# Fitting a minibinder to the helices of FliJ

The site on flagellar FliJ, from Gammaproteobacteria, poses a problem of mixed chemistry. Its helices present aromatic rings and leucines alongside polar and charged side chains, so a binder has to cover greasy surface while leaving nearby polar groups with partners or water.

Target sequence: MSTTSALDTLIDLTREALEAAGRTLADQRRTQRQAQEQMNTLEHYRQEYRQRLQQAMQQGIAPASLHNYRAFLGSLDDAIQRAVQTLDAQRRQVDHSQRHWQEQRRKLNSYDTLVERRARLGQLRENRAEQRRSDETSAQLRLRQGASSFPTDSSL

Starting minibinder, 91 residues: MDEKKVEKLKKFREELKKLVEIDPDYSLYAELFEREVDFDKLDDPEYRKKRLSPGMTLMQVILAAVIRSGEGKSKAAKEAIEKLKKIAGEE

Co-folded model of the target and the binder:
């Protein structure tokens, strides 16, 4: 297999890896947004129901209702602590996925540079080959012009 | 997957109502659930987009609170709480 075919294979594999890394990054960012929205929801409930409890206490709350309000707010506090841990883990996953995506993109960009170098070297080789053919043709034309001075030219 | 979540919320609602019939001290949790989840709109995709995930979160918070407050309750109430656990834990 030629070096050109091997480079083309590496480009294709890296493009596939970049696309896969892009899908993973998008999925991780979506999961992070969902975790942030869940955190915002829990904080909203805690704020609202703390206020409702305070109002209910001012208006005279039954002991069983007070117990249940406090149980609900305690459950919210526990859920918020778990949500903070989840959000921190998701932030790390997004950072990891973004670094992986960037690595694949840099790798693909480096192949673009090699493709440009290959094309430039190929053009230089073609230019040199064309110059040699032109020089040889000119030398042959000069020999034929000298041969054309002789009437023995075979018709071609 | 959204359909399974909607069904879970509807089942939890019904079992929560049964718990309140057994022990009215739990009426706060049924009121919270009805206030924050509009069950008439759960079939609407636009409502689901905004409110299905918060509704699922509230269900889990209510369950944890019910379990926390359920210690020392009657056998009938504890059985109802176990049904709520099963519904919320289904995947």
């Amino acid at each position: 297999m030629s070096t050109t075919s091997a480079l083309d294979t590496l480009i294709d594999l890296t493009r596939e890896a970049l696309e896969a890394a892009g899908r993973t990054l998008a999925d991780q960012r979506r999961t992070q947004r969902q975790a942030q929205e869940q955190m915002n929801t829990l904080e909203h409930y805690r704020q609202e129901y703390r206020q409702r409890l305070q109002q209910a206490m001012q208006q005279g709350i039954a002991p069983a209702s007070l117990h249940n309000y406090r149980a609900f707010l305690g459950s919210l506090d526990d859920a918020i602590q778990r949500a903070v841990q989840t959000l921190d883990a998701q932030r790390r996953q997004v950072d990891h996925s973004q670094r992986h995506w960037q690595e694949q993109r840099r790798k693909l960009n480096s192949y673009d540079t090699l493709v440009e170098r290959r094309a430039r070297l190929g053009q230089l080789r073609e230019n040199r080959a064309e110059q040699r053919r032109s020089d040889e043709t000119s030398a042959q034309l000069r020999l034929r012009q000298g041969a054309s001075s002789f009437p023995t030219d075979s018709s071609l | 997957m959204d359909e399974k979540k909607v069904e879970k919320l509807k089942k939890f609602r019904e079992e929560l109502k049964k718990l309140v019939e057994i022990d009215p001290d739990y009426s706060l949790y049924a009121e919270l659930f009805e206030r924050e989840v509009d069950f008439d709109k759960l079939d609407d995709p636009e409502y689901r987009k905004k409110r299905l995930s918060p509704g699922m979160t509230l269900m889990q918070v209510i369950l944890a609170a019910v379990i926390r407050s359920g210690e020392g309750k009657s056998k009938a109430a504890k059985e109802a709480i176990e049904k709520l656990k099963k519904i919320a834990g289904e995947e």

The binder faces the target with its second and third helices, and each trial changes the working design, the best binder so far. All structures and effects described here are computed predictions, evaluated at the interface, and none is a measurement.

## Leu58Arg and Arg68Lys

Problem: What do Leu58Arg and Arg68Lys do together in helix 3?

Solution: They are predicted to destabilize the complex severely. Originally, Leu58 lies against the target's Tyr45 and Phe72, while Arg68 forms a salt bridge with target Asp78. The variant cannot be placed reliably, so its contacts are unknown. Burying a charge at 58 may be costly, but neither substitution is tested alone.

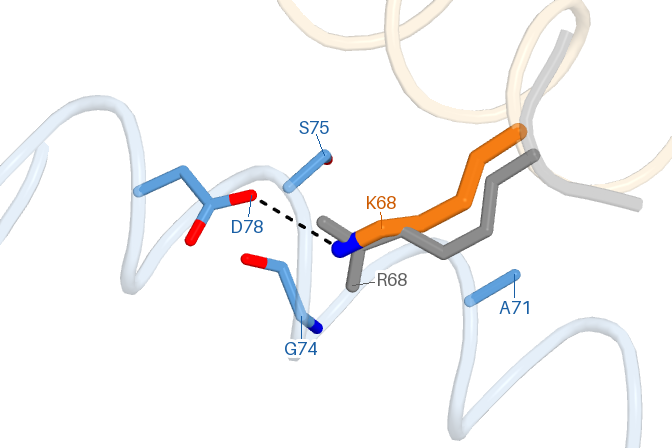
Arg68Lys near target Ala71, Gly74, Ser75 and Asp78, with the old side chain gray, the new one orange and target residues blue. Only one of the repeated predictions is pictured each time, with dashes for its possible hydrogen bonds; only those that persist from model to model count as bonds in the text.

## Ala65Tyr

Problem: How does the larger side chain of Ala65Tyr fare in helix 3?

Solution: Predicted affinity decreases sharply. Alanine's methyl group sits against target Ala71 and Phe72, whereas tyrosine yields no dependable model of the complex. The ring probably needs more room than the helices leave.

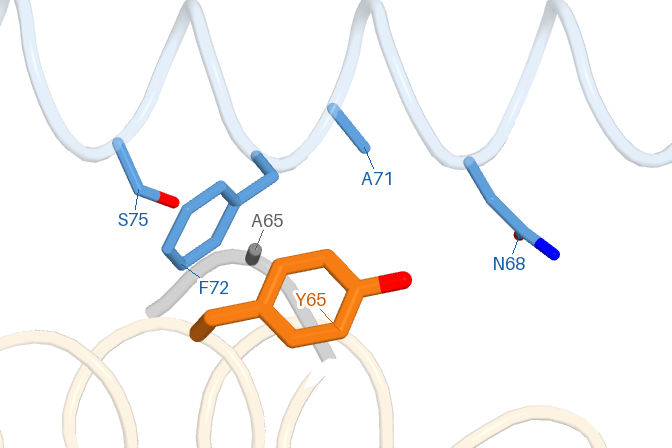
Ala65Tyr beside target Asn68, Ala71, Phe72 and Ser75.

## Glu36His

Problem: What follows when Glu36His removes a negative charge from helix 2?

Solution: The substitution is predicted to be tolerated, with no real change, and glutamate stays. Both residues touch target Tyr45 and hydrogen bond to target Tyr49. Histidine adds packing on Tyr49 and avoids the like charge of target Glu48, yet brings no net benefit.

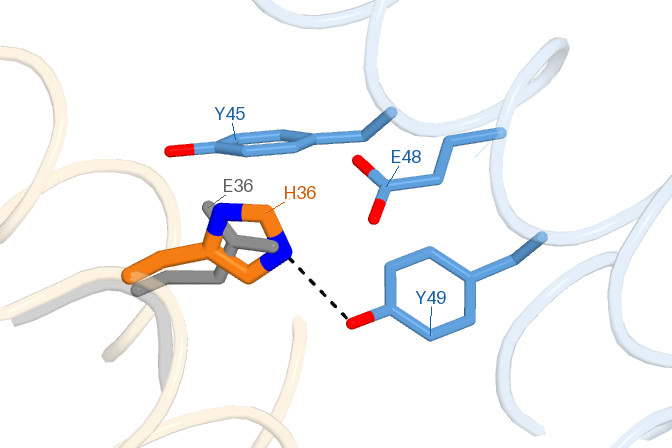
Glu36His with target Tyr45, Glu48 and Tyr49.

## Arg68Trp

Problem: What is the effect of an aromatic side chain in helix 3, through Arg68Trp?

Solution: It comes out behind in the prediction. Tryptophan keeps arginine's contact with target Ala71 but loses both the packing on target Gly74 and the salt bridge to Asp78. A neutral ring cannot complement that carboxylate, which likely explains the loss.

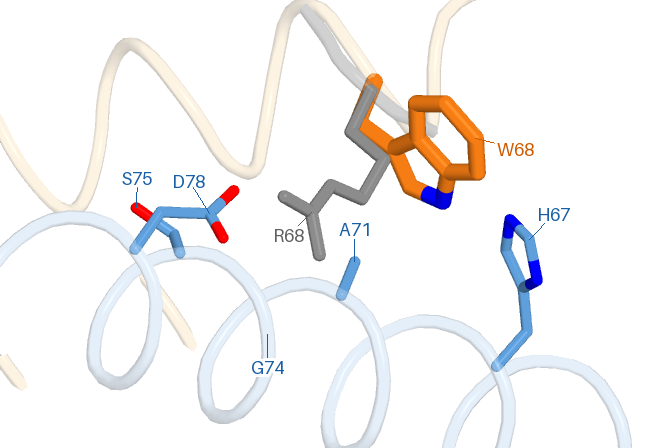
Arg68Trp near target Ala71, Gly74, Ser75 and Asp78.

## Leu28Phe and Leu58Gln

Problem: How does the binder respond to Leu28Phe in helix 2 with Leu58Gln in helix 3?

Solution: The pair is predicted to be damaging. Phe28 retains leucine's contacts with target Asn68 and Tyr69, and Gln58 those with target Tyr45 and Phe72, although binder Tyr29 slips off Phe72. A polar amide may suit those rings less well than leucine does, but either substitution could be responsible.

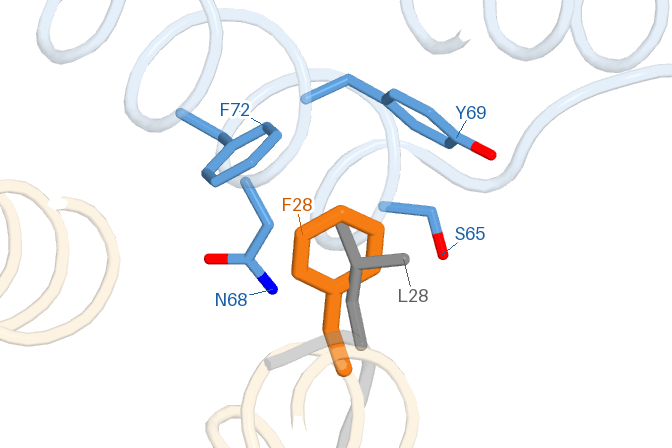
Leu28Phe beside target Ser65, Asn68, Tyr69 and Phe72.

## Tyr26Phe

Problem: What happens when Tyr26Phe removes a hydroxyl from helix 2?

Solution: Predicted affinity increases, and Phe26 enters the working design. Either ring only grazes target Asn68. Elsewhere, binder Tyr29 loses contact with target Phe72, binder Arg35 its salt bridge to target Glu48, and binder Arg68 its packing on target Gly74. These contacts do not explain the gain.

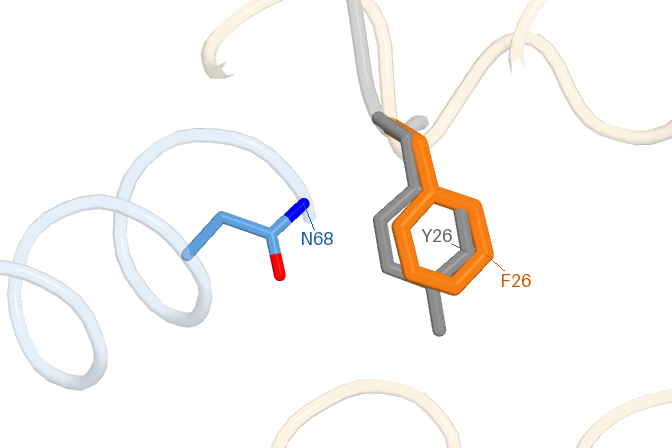
Tyr26Phe near target Asn68.

## Leu32Tyr and Glu36Val

Problem: How do Leu32Tyr and Glu36Val fare, a turn apart on helix 2?

Solution: Together they are predicted to destabilize the complex. Leu32 touches target Tyr49 and Phe72; tyrosine also reaches Tyr45, Glu48 and Arg52, and hydrogen bonds to Glu48. Val36 keeps target Tyr45 but gives up glutamate's packing and hydrogen bond with Tyr49. That loss may outweigh the added contacts, though the two effects cannot be separated.

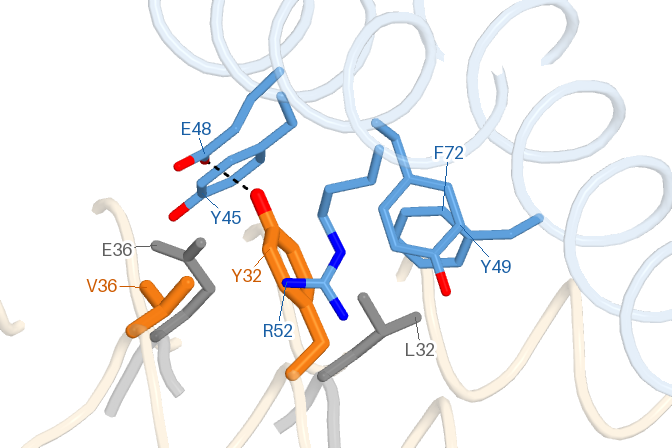
Leu32Tyr and Glu36Val with target Tyr45, Glu48, Tyr49, Arg52 and Phe72.

## Tyr29Ser

Problem: What does Tyr29Ser, a smaller carrier of a hydroxyl, do in helix 2?

Solution: It comes out far behind in the prediction. Tyrosine rests on target Asn68 and hydrogen bonds to its backbone, while the serine variant has no trustworthy placement. Serine is probably too short to supply either interaction.

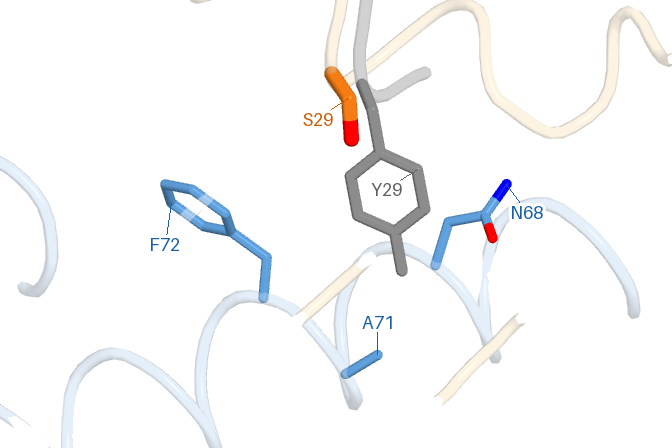
Tyr29Ser near target Asn68, Ala71 and Phe72.

## Thr57Ile

Problem: What comes of exchanging a hydroxyl for hydrocarbon with Thr57Ile in helix 3?

Solution: The substitution is predicted to stabilize the complex and is carried forward. Isoleucine preserves threonine's contacts with target Thr41 and Leu42 and extends to Gln38. Binder Tyr29 also gains a further hydrogen bond to target Asn68. The longer, nonpolar side chain plausibly covers the surface around Leu42 better.

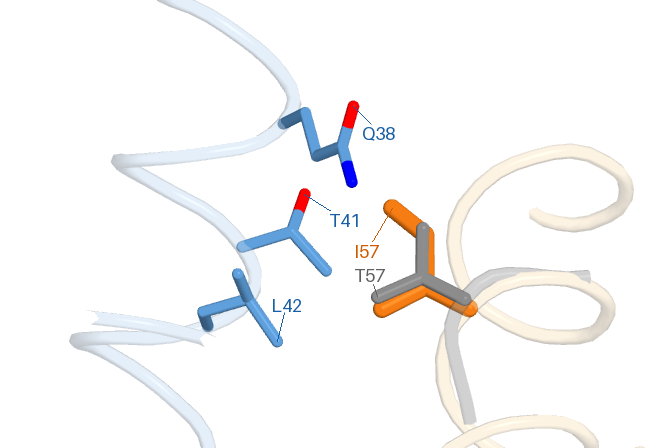
Thr57Ile against target Gln38, Thr41 and Leu42.

## Leu32Ile and Ile62Leu

Problem: Does side-chain branching matter, as probed by Leu32Ile in helix 2 and Ile62Leu in helix 3?

Solution: The pair is predicted to be advantageous, and both join the working design. As before, residue 32 touches target Tyr49 and Phe72, and residue 62 touches Phe72. Binder Asp25 and Ala65 lose packing on target Ala64 and Ala71, respectively. A better fit around Phe72 is possible, but the contacts show no clear cause, and neither substitution can take sole credit.

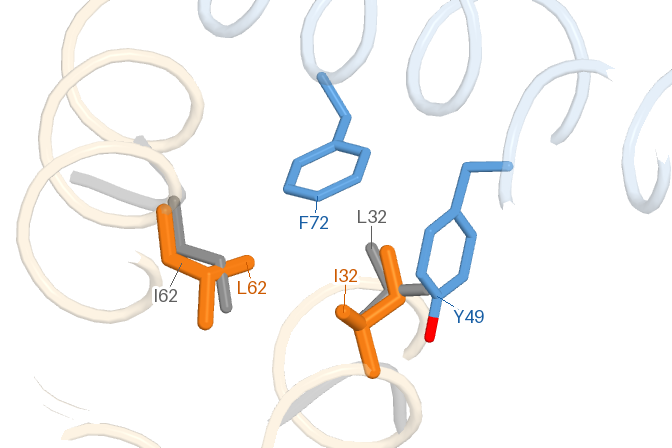
Leu32Ile and Ile62Leu with target Tyr49 and Phe72.

## Tyr29Trp

Problem: How does helix 2 respond to the larger ring system of Tyr29Trp?

Solution: Predicted affinity decreases. Tryptophan still lies against target Asn68 and adds contact with Phe72, but tyrosine's hydrogen bonds to Asn68 disappear. Taken with the serine result, this suggests that the position needs both a ring's reach and a well-placed hydroxyl.

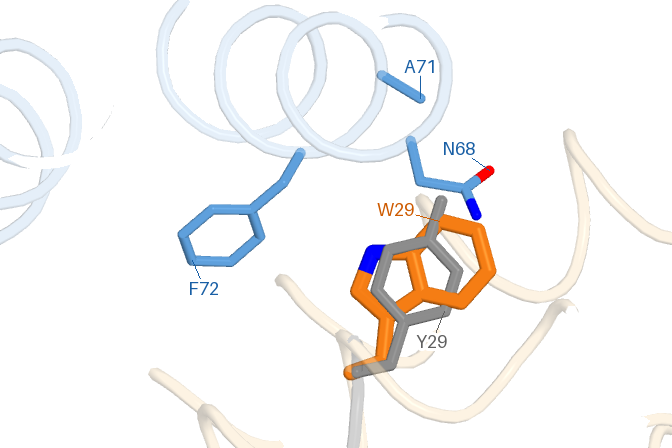
Tyr29Trp beside target Asn68, Ala71 and Phe72.

## Ala65Met

Problem: What does the flexible side chain of Ala65Met do in helix 3?

Solution: It is predicted to be highly damaging. Alanine touches target Phe72 and makes a backbone hydrogen bond with Ser75. Methionine packs against Ala71, Phe72 and Ser75 without that bond, while binder Tyr29 loses its hydrogen bond to the backbone of target Asn68 and binder Ser69 its bond to the same residue. As with tyrosine here, bulk may be prying the helices apart.

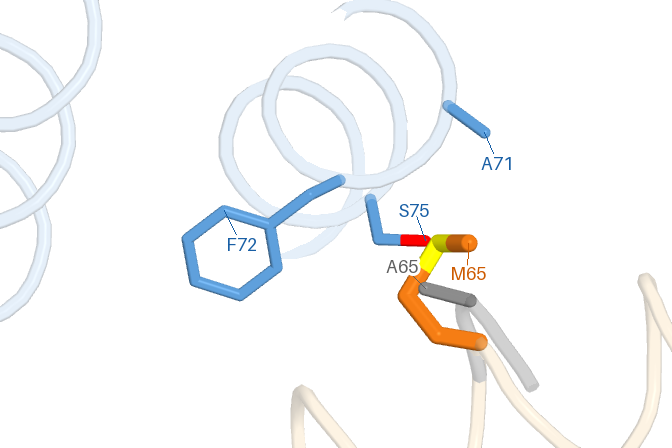
Ala65Met with target Ala71, Phe72 and Ser75.

## Leu62Arg and Ala64Ser

Problem: What happens when Leu62Arg and Ala64Ser make helix 3 more polar?

Solution: The variant falls far behind in the prediction. Ser64 hydrogen bonds to target Ser75, which alanine hardly reaches, but Arg62 all but abandons leucine's contact with target Phe72. Binder Pro54 also loses its backbone hydrogen bond with target Tyr45. Lost hydrophobic packing is a plausible cause, although this pairing cannot establish it.

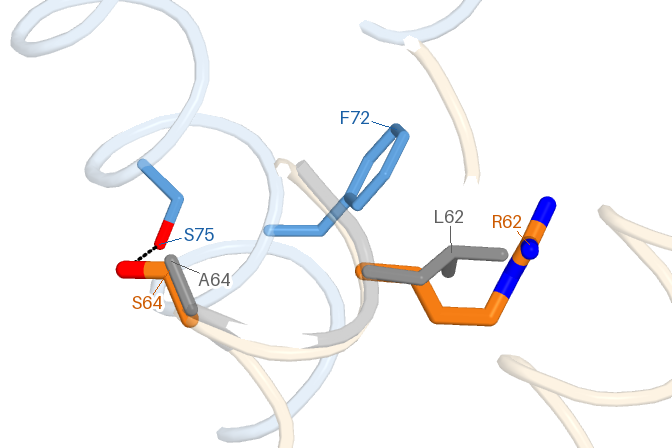
Leu62Arg and Ala64Ser near target Phe72 and Ser75.

## Asp25Asn

Problem: Does it matter if Asp25Asn neutralizes a charge in helix 2?

Solution: Predicted affinity is essentially unchanged, so aspartate remains. Both residues make a backbone hydrogen bond with target Asn68, an interaction that apparently does not need the charge.

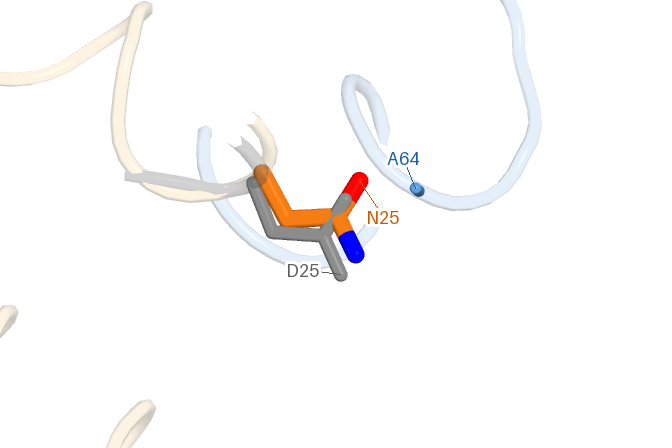
Asp25Asn near target Ala64.

## Arg35Tyr and Glu36Val

Problem: How do the neighboring substitutions Arg35Tyr and Glu36Val fare in helix 2?

Solution: They come out behind in the prediction. Arg35 lies against the like-charged target Arg52; tyrosine instead contacts target Tyr45, Glu48 and Tyr49, with a hydrogen bond to Glu48. Val36 again loses the packing and hydrogen bond with Tyr49. Both variants containing Glu36Val fare worse, which casts suspicion on it, though it is never tested alone.

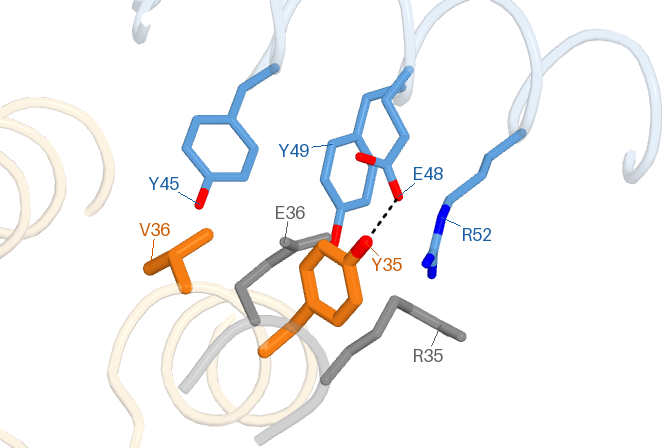
Arg35Tyr and Glu36Val with target Tyr45, Glu48, Tyr49 and Arg52.

## Leu28His and Val61Phe

Problem: What do the rings of Leu28His in helix 2 and Val61Phe in helix 3 bring?

Solution: They are predicted to destabilize the complex strongly. His28 keeps target Tyr69 but loses Asn68. Val61 nestles against target Phe72, Ser75 and Leu76, whereas phenylalanine leaves Phe72 and contacts Leu42, Leu76 and Ala79. A backbone hydrogen bond with Ser75 shifts from binder residue 65 to 61. The larger ring may displace helix 3, but histidine could also contribute.

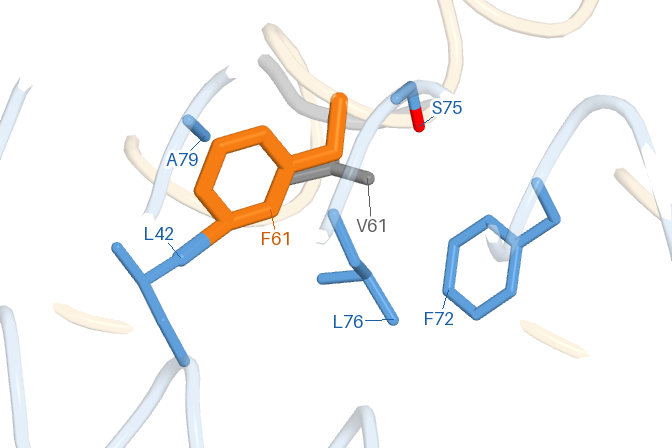
Val61Phe among target Leu42, Phe72, Ser75, Leu76 and Ala79.

## Pro54Gly and Ala65Gly

Problem: What results from trimming helix 3 with Pro54Gly and Ala65Gly?

Solution: Predicted affinity decreases. Gly54 keeps the backbone hydrogen bond with target Tyr45 but loses proline's packing on Thr41. Gly65 gives up alanine's contact with target Phe72 and its bond with Ser75, only brushing Ala71 and Ser75. Reduced packing and a more flexible backbone may both count, with each substitution's share unknown.

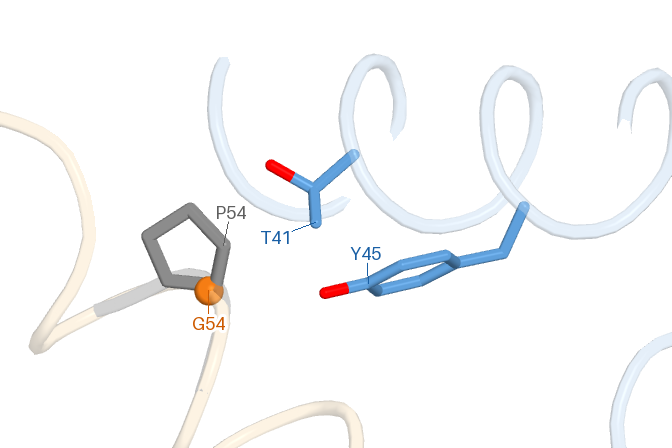
Pro54Gly beside target Thr41 and Tyr45.

## What the target asks of a binder

The best design carries Tyr26Phe, Leu32Ile, Thr57Ile and Ile62Leu. It comes out far ahead of the starting binder in the prediction, with a confidently modelled interface.

Final sequence: MDEKKVEKLKKFREELKKLVEIDPDFSLYAEIFEREVDFDKLDDPEYRKKRLSPGMILMQVLLAAVIRSGEGKSKAAKEAIEKLKKIAGEE

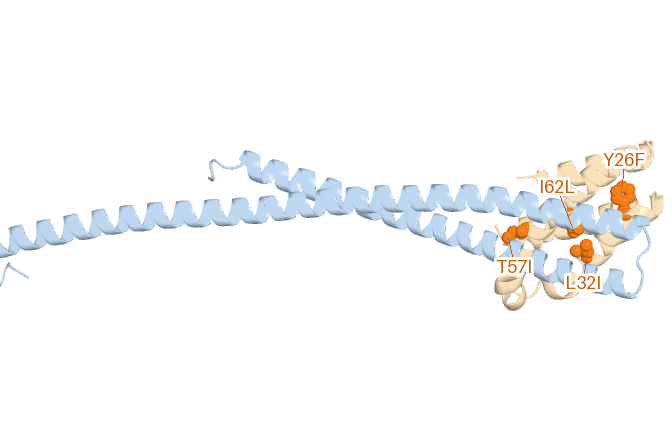
The final complex, with the target pale blue, the binder pale orange and side chains that differ from the start shown as orange spheres.

The predictions favor aliphatic side chains around the target's Phe72, supplied by binder Ile32, Leu58, Val61, Leu62 and Ala65. Binder Ile57 extends this nonpolar face toward target Leu42, Pro54 rests on target Thr41, and Leu28 covers target Asn68 and Tyr69. Phenylalanine is preferred to tyrosine at binder position 26, for reasons the contacts leave open.

For polar contacts, the predictions favor binder Tyr29 bonded to target Asn68, binder Arg68 paired with target Asp78, and a residue at 36, glutamate or histidine, that can hydrogen bond to target Tyr49. Position 25 accepts aspartate or asparagine.

The clearest things to avoid are bulk at binder position 65, serine or tryptophan at 29, and tryptophan at 68. Paired substitutions also argue, less certainly, against polar or charged residues at 58 and 62, a large ring at 61, valine at 36, and glycine at 54 and 65. On this surface, the predictions favor a close fit that preserves the key hydrogen bonds over a larger side chain that simply touches more.